# Mutating a minibinder against Cx9C motif-containing protein 4

The target was the mitochondrial Cx9C motif-containing protein 4 from Hypocreales.

Target sequence: MTDQAQSPPKNDVDAKPACHPRACAIQDCLTRNNYNEAKCQDAVKALYECCNAFYERYGDDASTPSCPKPSLLRLKMKQQSEGR

Starting binder: NLIMKEVEKLLKKYEKEREKLEKKAEKAEKGDEELRDKFENLIVILNALSAWIFDLREEAKEKGEKDEEEFYEKAMERALKILEKVEELAEKN

This is the structural model for those sequences.
């Protein structure tokens, strides 16, 4: 009960709109930290993971206001893979 | 309404930030990693702001606060237009 998991719950893809809780978490973090994005990287990463799962499940034709376009999401994920 | 004022402040801030980045993009060489990081950060921030405004609009709709609903609908349009321009700039650079 005390643990709201830091990683996104699996239900985020099924939220309305999809991945909305992850975008809200970013906004909350930004507000608390005077919009210092560097302090909110964990929340951003969680959003990208949710958005990737959303597009894998529903295809690139789907959309949600919580996620960047598939082309930008894939570019970011490719950069992370190459920069290991 | 304090929340409405905060949303307006944020939109003005990010409109100005987009303008600054657009001017830098005009003079930047391709592959400028620092500029690209700034575009990506702004895209993330605008996605988050749009999600928050979406919630605020839905709350106003449930309460029957039509003036607030209209304000947040227009605020969401502004945020998405800034986002669209930033995404265009990021793809070109």
């Amino acid at each position: 009960m005390t643990d709201q998991a830091q990683s996104p719950p699996k239900n985020d893809v099924d939220a309305k709109p999809a991945c909305h809780p992850r975008a809200c978490a970013i906004q909350d973090c930004l507000t608390r930290n005077n919009y210092n994005e560097a302090k909110c990287q964990d929340a951003v990463k969680a959003l990208y993971e949710c958005c990737n799962a959303f597009y894998e499940r529903y295809g690139d034709d789907a959309s949600t206001p919580s996620c960047p376009k598939p082309s930008l999401l894939r570019l970011k994920m490719k950069q992370q893979s190459e920069g290991r | 309404n304090l929340i409405m004022k905060e949303v307006e402040k944020l939109l003005k801030k990010y409109e100005k930030e987009r303008e600054k980045l657009e001017k830098k993009a005009e003079k930047a060489e391709k592959g400028d990693e620092e500029l690209r990081d700034k575009f990506e950060n702004l895209i993330v921030i605008l996605n988050a702001l749009s999600a928050w405004i979406f919630d605020l609009r839905e709350e106003a709709k449930e309460k029957g606060e039509k003036d607030e609903e209209e304000f947040y609908e227009k605020a969401m349009e502004r945020a998405l237009k800034i986002l669209e321009k930033v995404e265009e700039l990021a793809e070109k650079n």

All structures and binding outcomes here were predicted by a model, not measured.

Round 1. E91F, in the binder's third helix, was expected to make little difference. Glu91 had only grazed the target's Ser71 and Leu72, and the phenylalanine packed against both. Elsewhere, binder Asn41 gained a hydrogen bond to target Glu37, while binder Val44 lost contact with target Tyr48. These changes may have cancelled out. The starting design remained the parent, the best design so far.

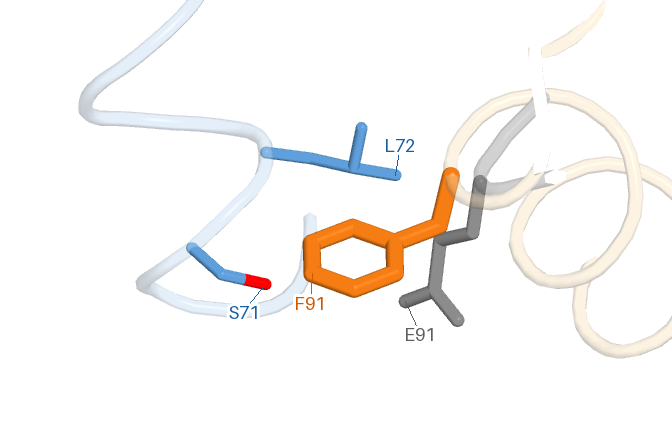
E91F beside target Ser71 and Leu72, with the old side chain in gray, the new one in orange and target residues in blue. These views use one predicted model apiece and draw its polar contacts as dashes; a bond that most other predictions lack is treated as absent in the text.

Round 2. A51F, in the second helix, was expected to hurt and was dropped. Ala51 had sat just within reach of the target's His20 and Ala23. With phenylalanine there, the binder could not be placed reliably, which suggested too little room for an aromatic ring.

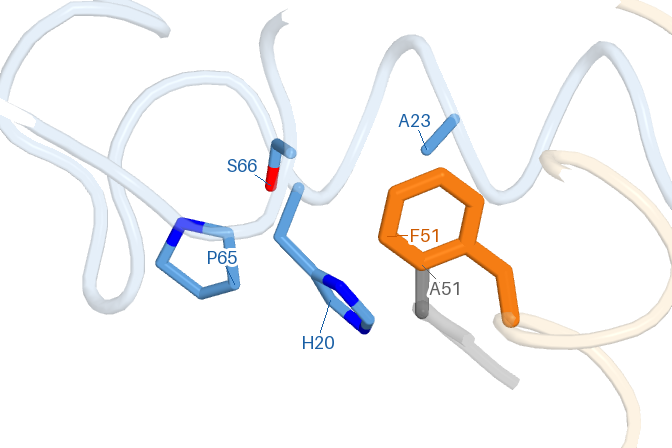
A51F with target His20, Ala23, Pro65 and Ser66.

Round 3. No real change was expected from D55H, further along that helix. Asp55 had hydrogen-bonded to target His20 and rested against it; histidine kept only the packing. Target Leu72 gained contacts with binder Glu40 and Ile43 but lost binder Glu87. The trade appeared roughly even, and the parent stayed.

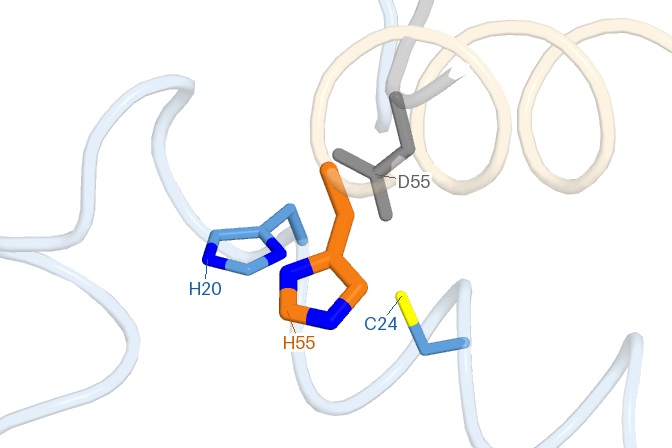
D55H near target His20 and Cys24.

Round 4. R57K was expected neither to help nor to hurt, and was set aside. It exchanged one positive side chain for another at a second-helix position where neither made lasting contact with the target.

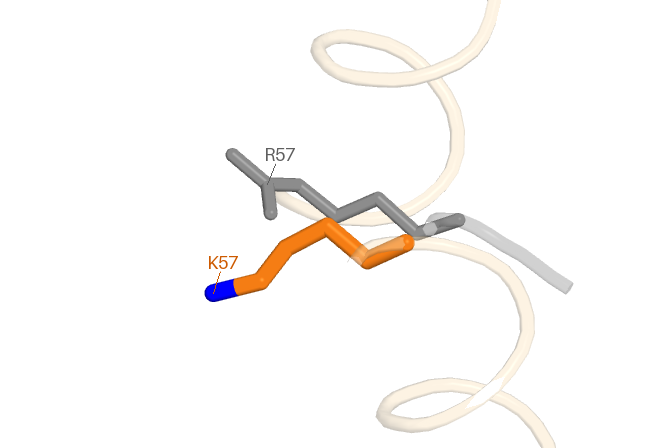
R57K, with no target residue near enough to show.

Round 5. I43M, also in the second helix, left expected binding about where it was. The longer, more flexible methionine settled against target Leu72, which Ile43 had only brushed. That closer contact brought no clear benefit, so isoleucine stayed.

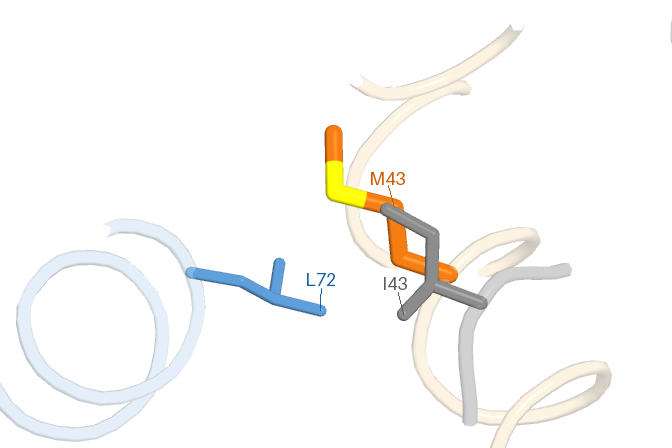
I43M next to target Leu72.

Round 6. E40D, earlier in the second helix, was expected to be neutral and was not kept. The shorter aspartate preserved Glu40's salt bridge to target Lys76 and also packed against it. Some packing disappeared elsewhere, including that of binder Leu10 against target Tyr35.

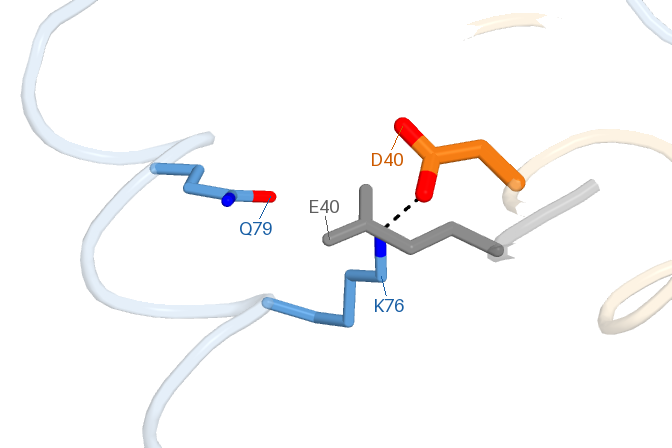
E40D with target Lys76 and Gln79.

Round 7. E40M was expected to help greatly, and it became the new parent. Methionine gave up the salt bridge to target Lys76 and instead lay against both that lysine and target Leu72. Leucine and the hydrocarbon stem of lysine offer a greasy surface, which probably suited methionine better than either acid. New contacts also appeared between binder Ile43 and target Pro68, binder Asn47 and the backbone of target Pro65, and binder Glu91 and target Lys69.

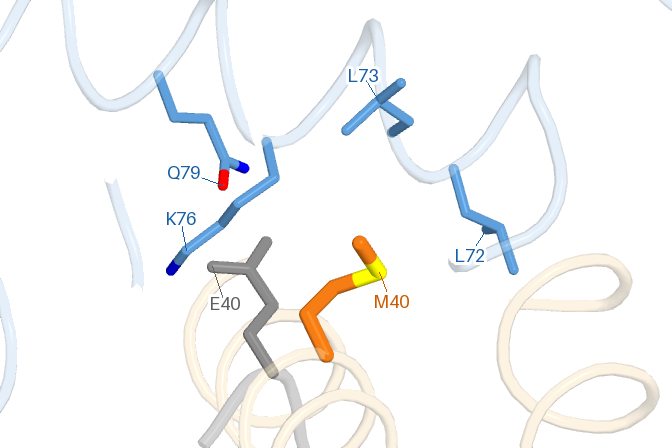
E40M among target Leu72, Leu73, Lys76 and Gln79.

Round 8. A90L, in the third helix, was expected to hurt badly and was discarded. Ala90 already touched target Leu72, and leucine reached no additional partner, while binder Arg36 lost its packing against target Leu75. The extra bulk may have kept the two surfaces from fitting closely.

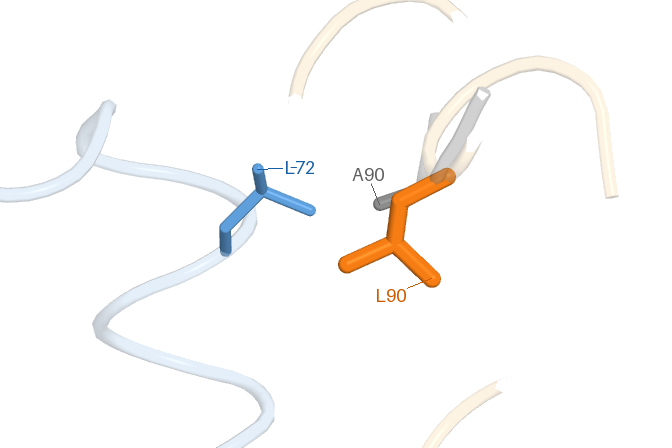
A90L beside target Leu72.

Round 9. Little effect was expected from N41H in the second helix. Asn41 had skimmed the target's Glu37 and Lys76, whereas histidine packed against Glu37 and hydrogen-bonded to it. Binder Met40 also reached target Tyr48. The contacts did not explain the lack of benefit, and the parent was unchanged.

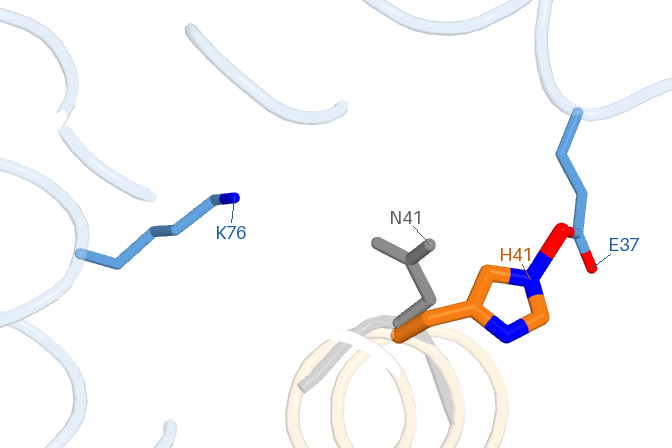
N41H with target Glu37 and Lys76.

Round 10. A48L, midway along the second helix, was expected to hurt severely. Ala48 had nestled against the target's Ile26 and Gln27, but the leucine variant gave no dependable model of the complex. Alanine's methyl group probably filled the available space already, and it was retained.

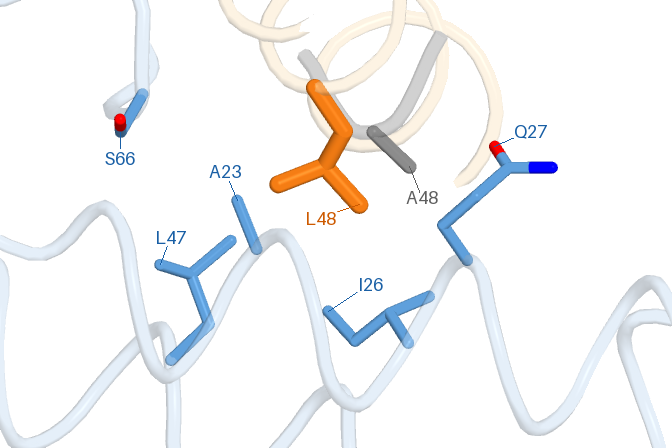
A48L with target Ala23, Ile26, Gln27, Leu47 and Ser66.

Round 11. A48F was also expected to hurt a great deal and was dropped. Alanine's fit against target Ile26 and Gln27 again gave way to an uncertain binding arrangement. With both a branched chain and a flat ring faring poorly, size seemed the likely problem.

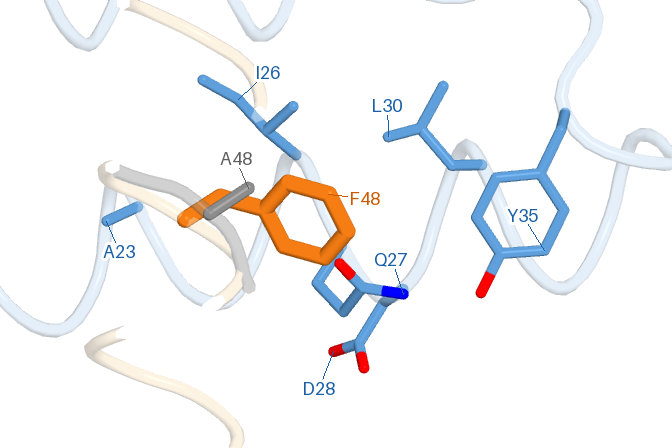
A48F laid onto the parent's pose, with target Ala23, Ile26, Gln27, Asp28, Leu30 and Tyr35.

Round 12. With A90I, expected binding was hurt sharply. Isoleucine touched target Leu72 as alanine had, but the neighboring binder Glu91 lost its own contact with that residue. Together with A90L, this suggested that a small side chain let the third helix sit properly against the target. Ala90 stayed.

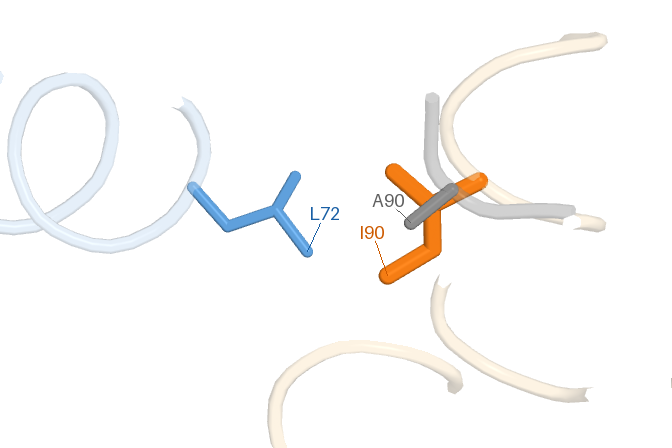
A90I next to target Leu72.

Round 13. N47Q, in the second helix, was expected to change little. Asn47 had hydrogen-bonded to the backbone of target Pro65 and leaned on target Ser66. The longer glutamine kept the Ser66 contact, packed against target Cys67 and bonded to that residue's backbone instead, while binder Ile43 lost target Pro68. One amide seemed about as good as the other, so the parent stood.

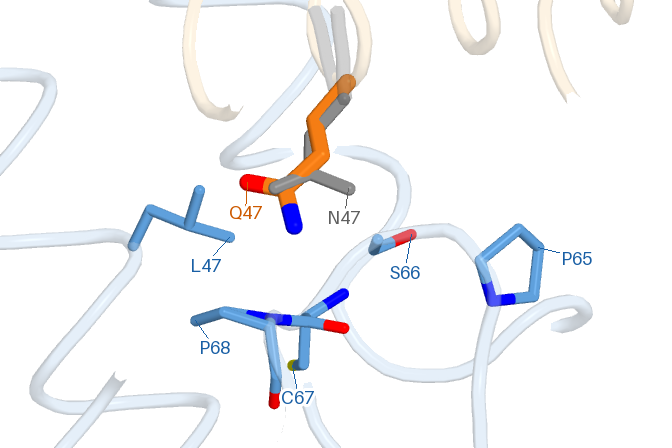
N47Q with target Leu47, Pro65, Ser66, Cys67 and Pro68.

Round 14. L10I, in the first helix, was expected to hurt and was not kept. Both isomers packed against target Tyr35, and binder Tyr14 even gained a contact with it. The contacts offered no clear explanation, though isoleucine branches closer to the backbone and may have suited this helix less well.

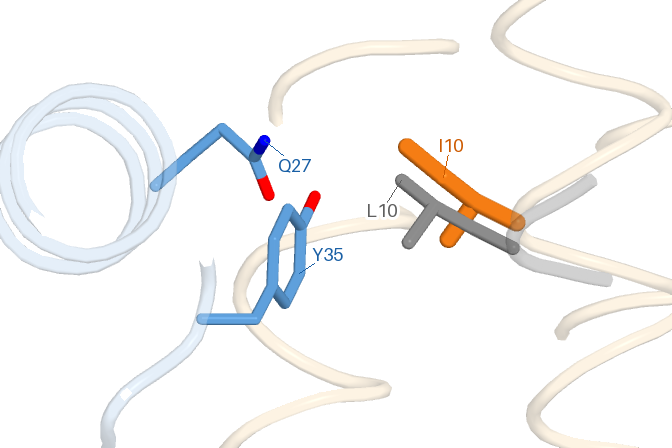
L10I near target Gln27 and Tyr35.

Round 15. N47A was expected to help, and it joined E40M in the parent. Alanine gave up the hydrogen bond to the backbone of target Pro65 but still touched target Ser66. An amide must shed water to enter an interface, and the bonds made by asparagine or glutamine may not have repaid that cost. Alanine's strong preference for helices could also have contributed.

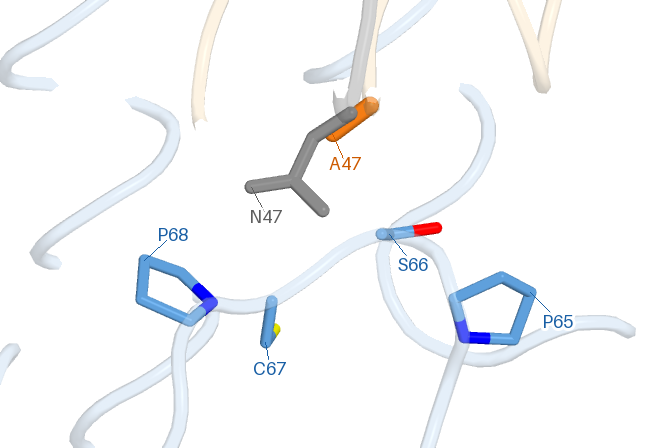
N47A beside target Pro65, Ser66, Cys67 and Pro68.

Round 16. I45A, in the second helix, was expected to help and was carried forward. Ile45 had pressed against target Glu37, whereas alanine made no persistent target contact. Meanwhile, the backbone of binder Leu49 gained a hydrogen bond to target Gln27. Removing a bulky hydrophobic group from beside a charged one perhaps let the helix settle more comfortably.

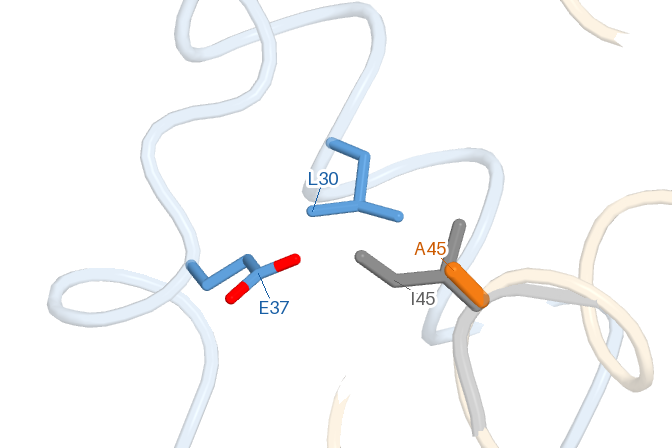
I45A with target Leu30 and Glu37.

Round 17. F54N, later in the second helix, was expected to leave binding much the same. Phe54 had covered the target's Pro17 and His20, and asparagine kept only His20. Binder Glu91 also lost a hydrogen bond to target Ser71. The ring apparently added little, but with nothing gained, the parent kept it.

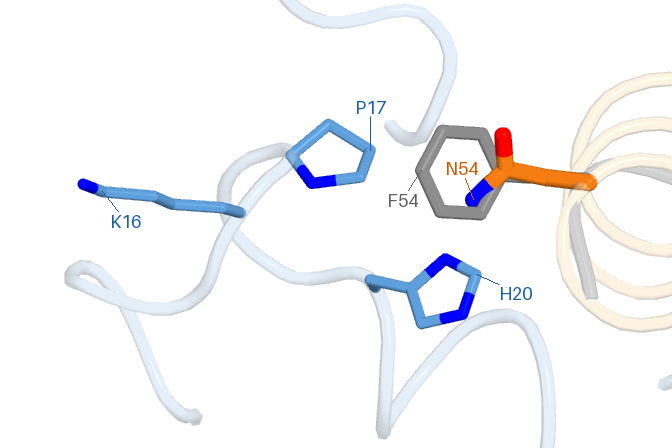
F54N near target Lys16, Pro17 and His20.

The best design overall carried E40M/I45A/N47A and was predicted to bind far better than the starting design, with a confidently modelled interface.

Final binder: NLIMKEVEKLLKKYEKEREKLEKKAEKAEKGDEELRDKFMNLIVALAALSAWIFDLREEAKEKGEKDEEEFYEKAMERALKILEKVEELAEKN

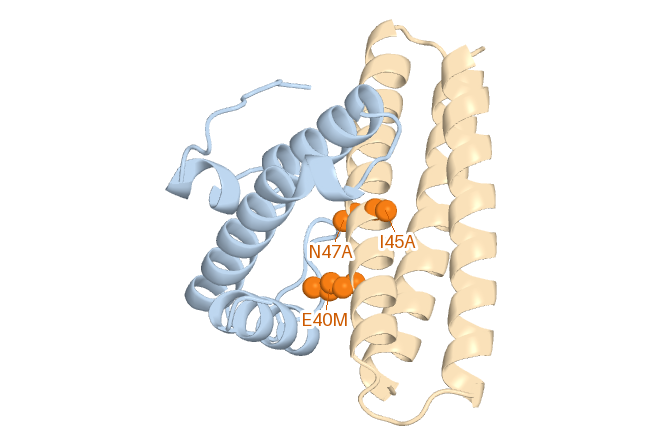
The final complex, with the target in pale blue, the binder in pale orange and side chains that differ from the start as orange spheres.

For this target, the predictions favored an interface built around the binder's second helix. Position 40 did best with a flexible hydrophobic side chain rather than an acid: in the final model, Met40 touched target Tyr48, Pro68, Leu72 and Lys76. Binder Val44 extended that nonpolar surface onto the target's Ile26, Val44 and Tyr48. Binder Trp52 lay against target Gln27, and at binder position 10, leucine was preferred to isoleucine against target Tyr35.

Acidic binder residues supplied salt bridges, Glu33 to target Arg84, Asp37 to target Lys76 and Glu91 to target Lys69, while Glu87 hydrogen-bonded to that last lysine's backbone. Their importance was less certain, since only Glu91 was varied, with little effect.

Elsewhere the predictions favored small side chains, with alanine at binder positions 45, 47, 48, 51 and 90. The main thing to avoid was bulk at 48 and 90, and to a lesser degree at 51. Extra contacts at binder positions 41, 43 or 91 brought no expected gain, whereas trimming 45 and 47 improved predicted binding even though each gave up an interaction.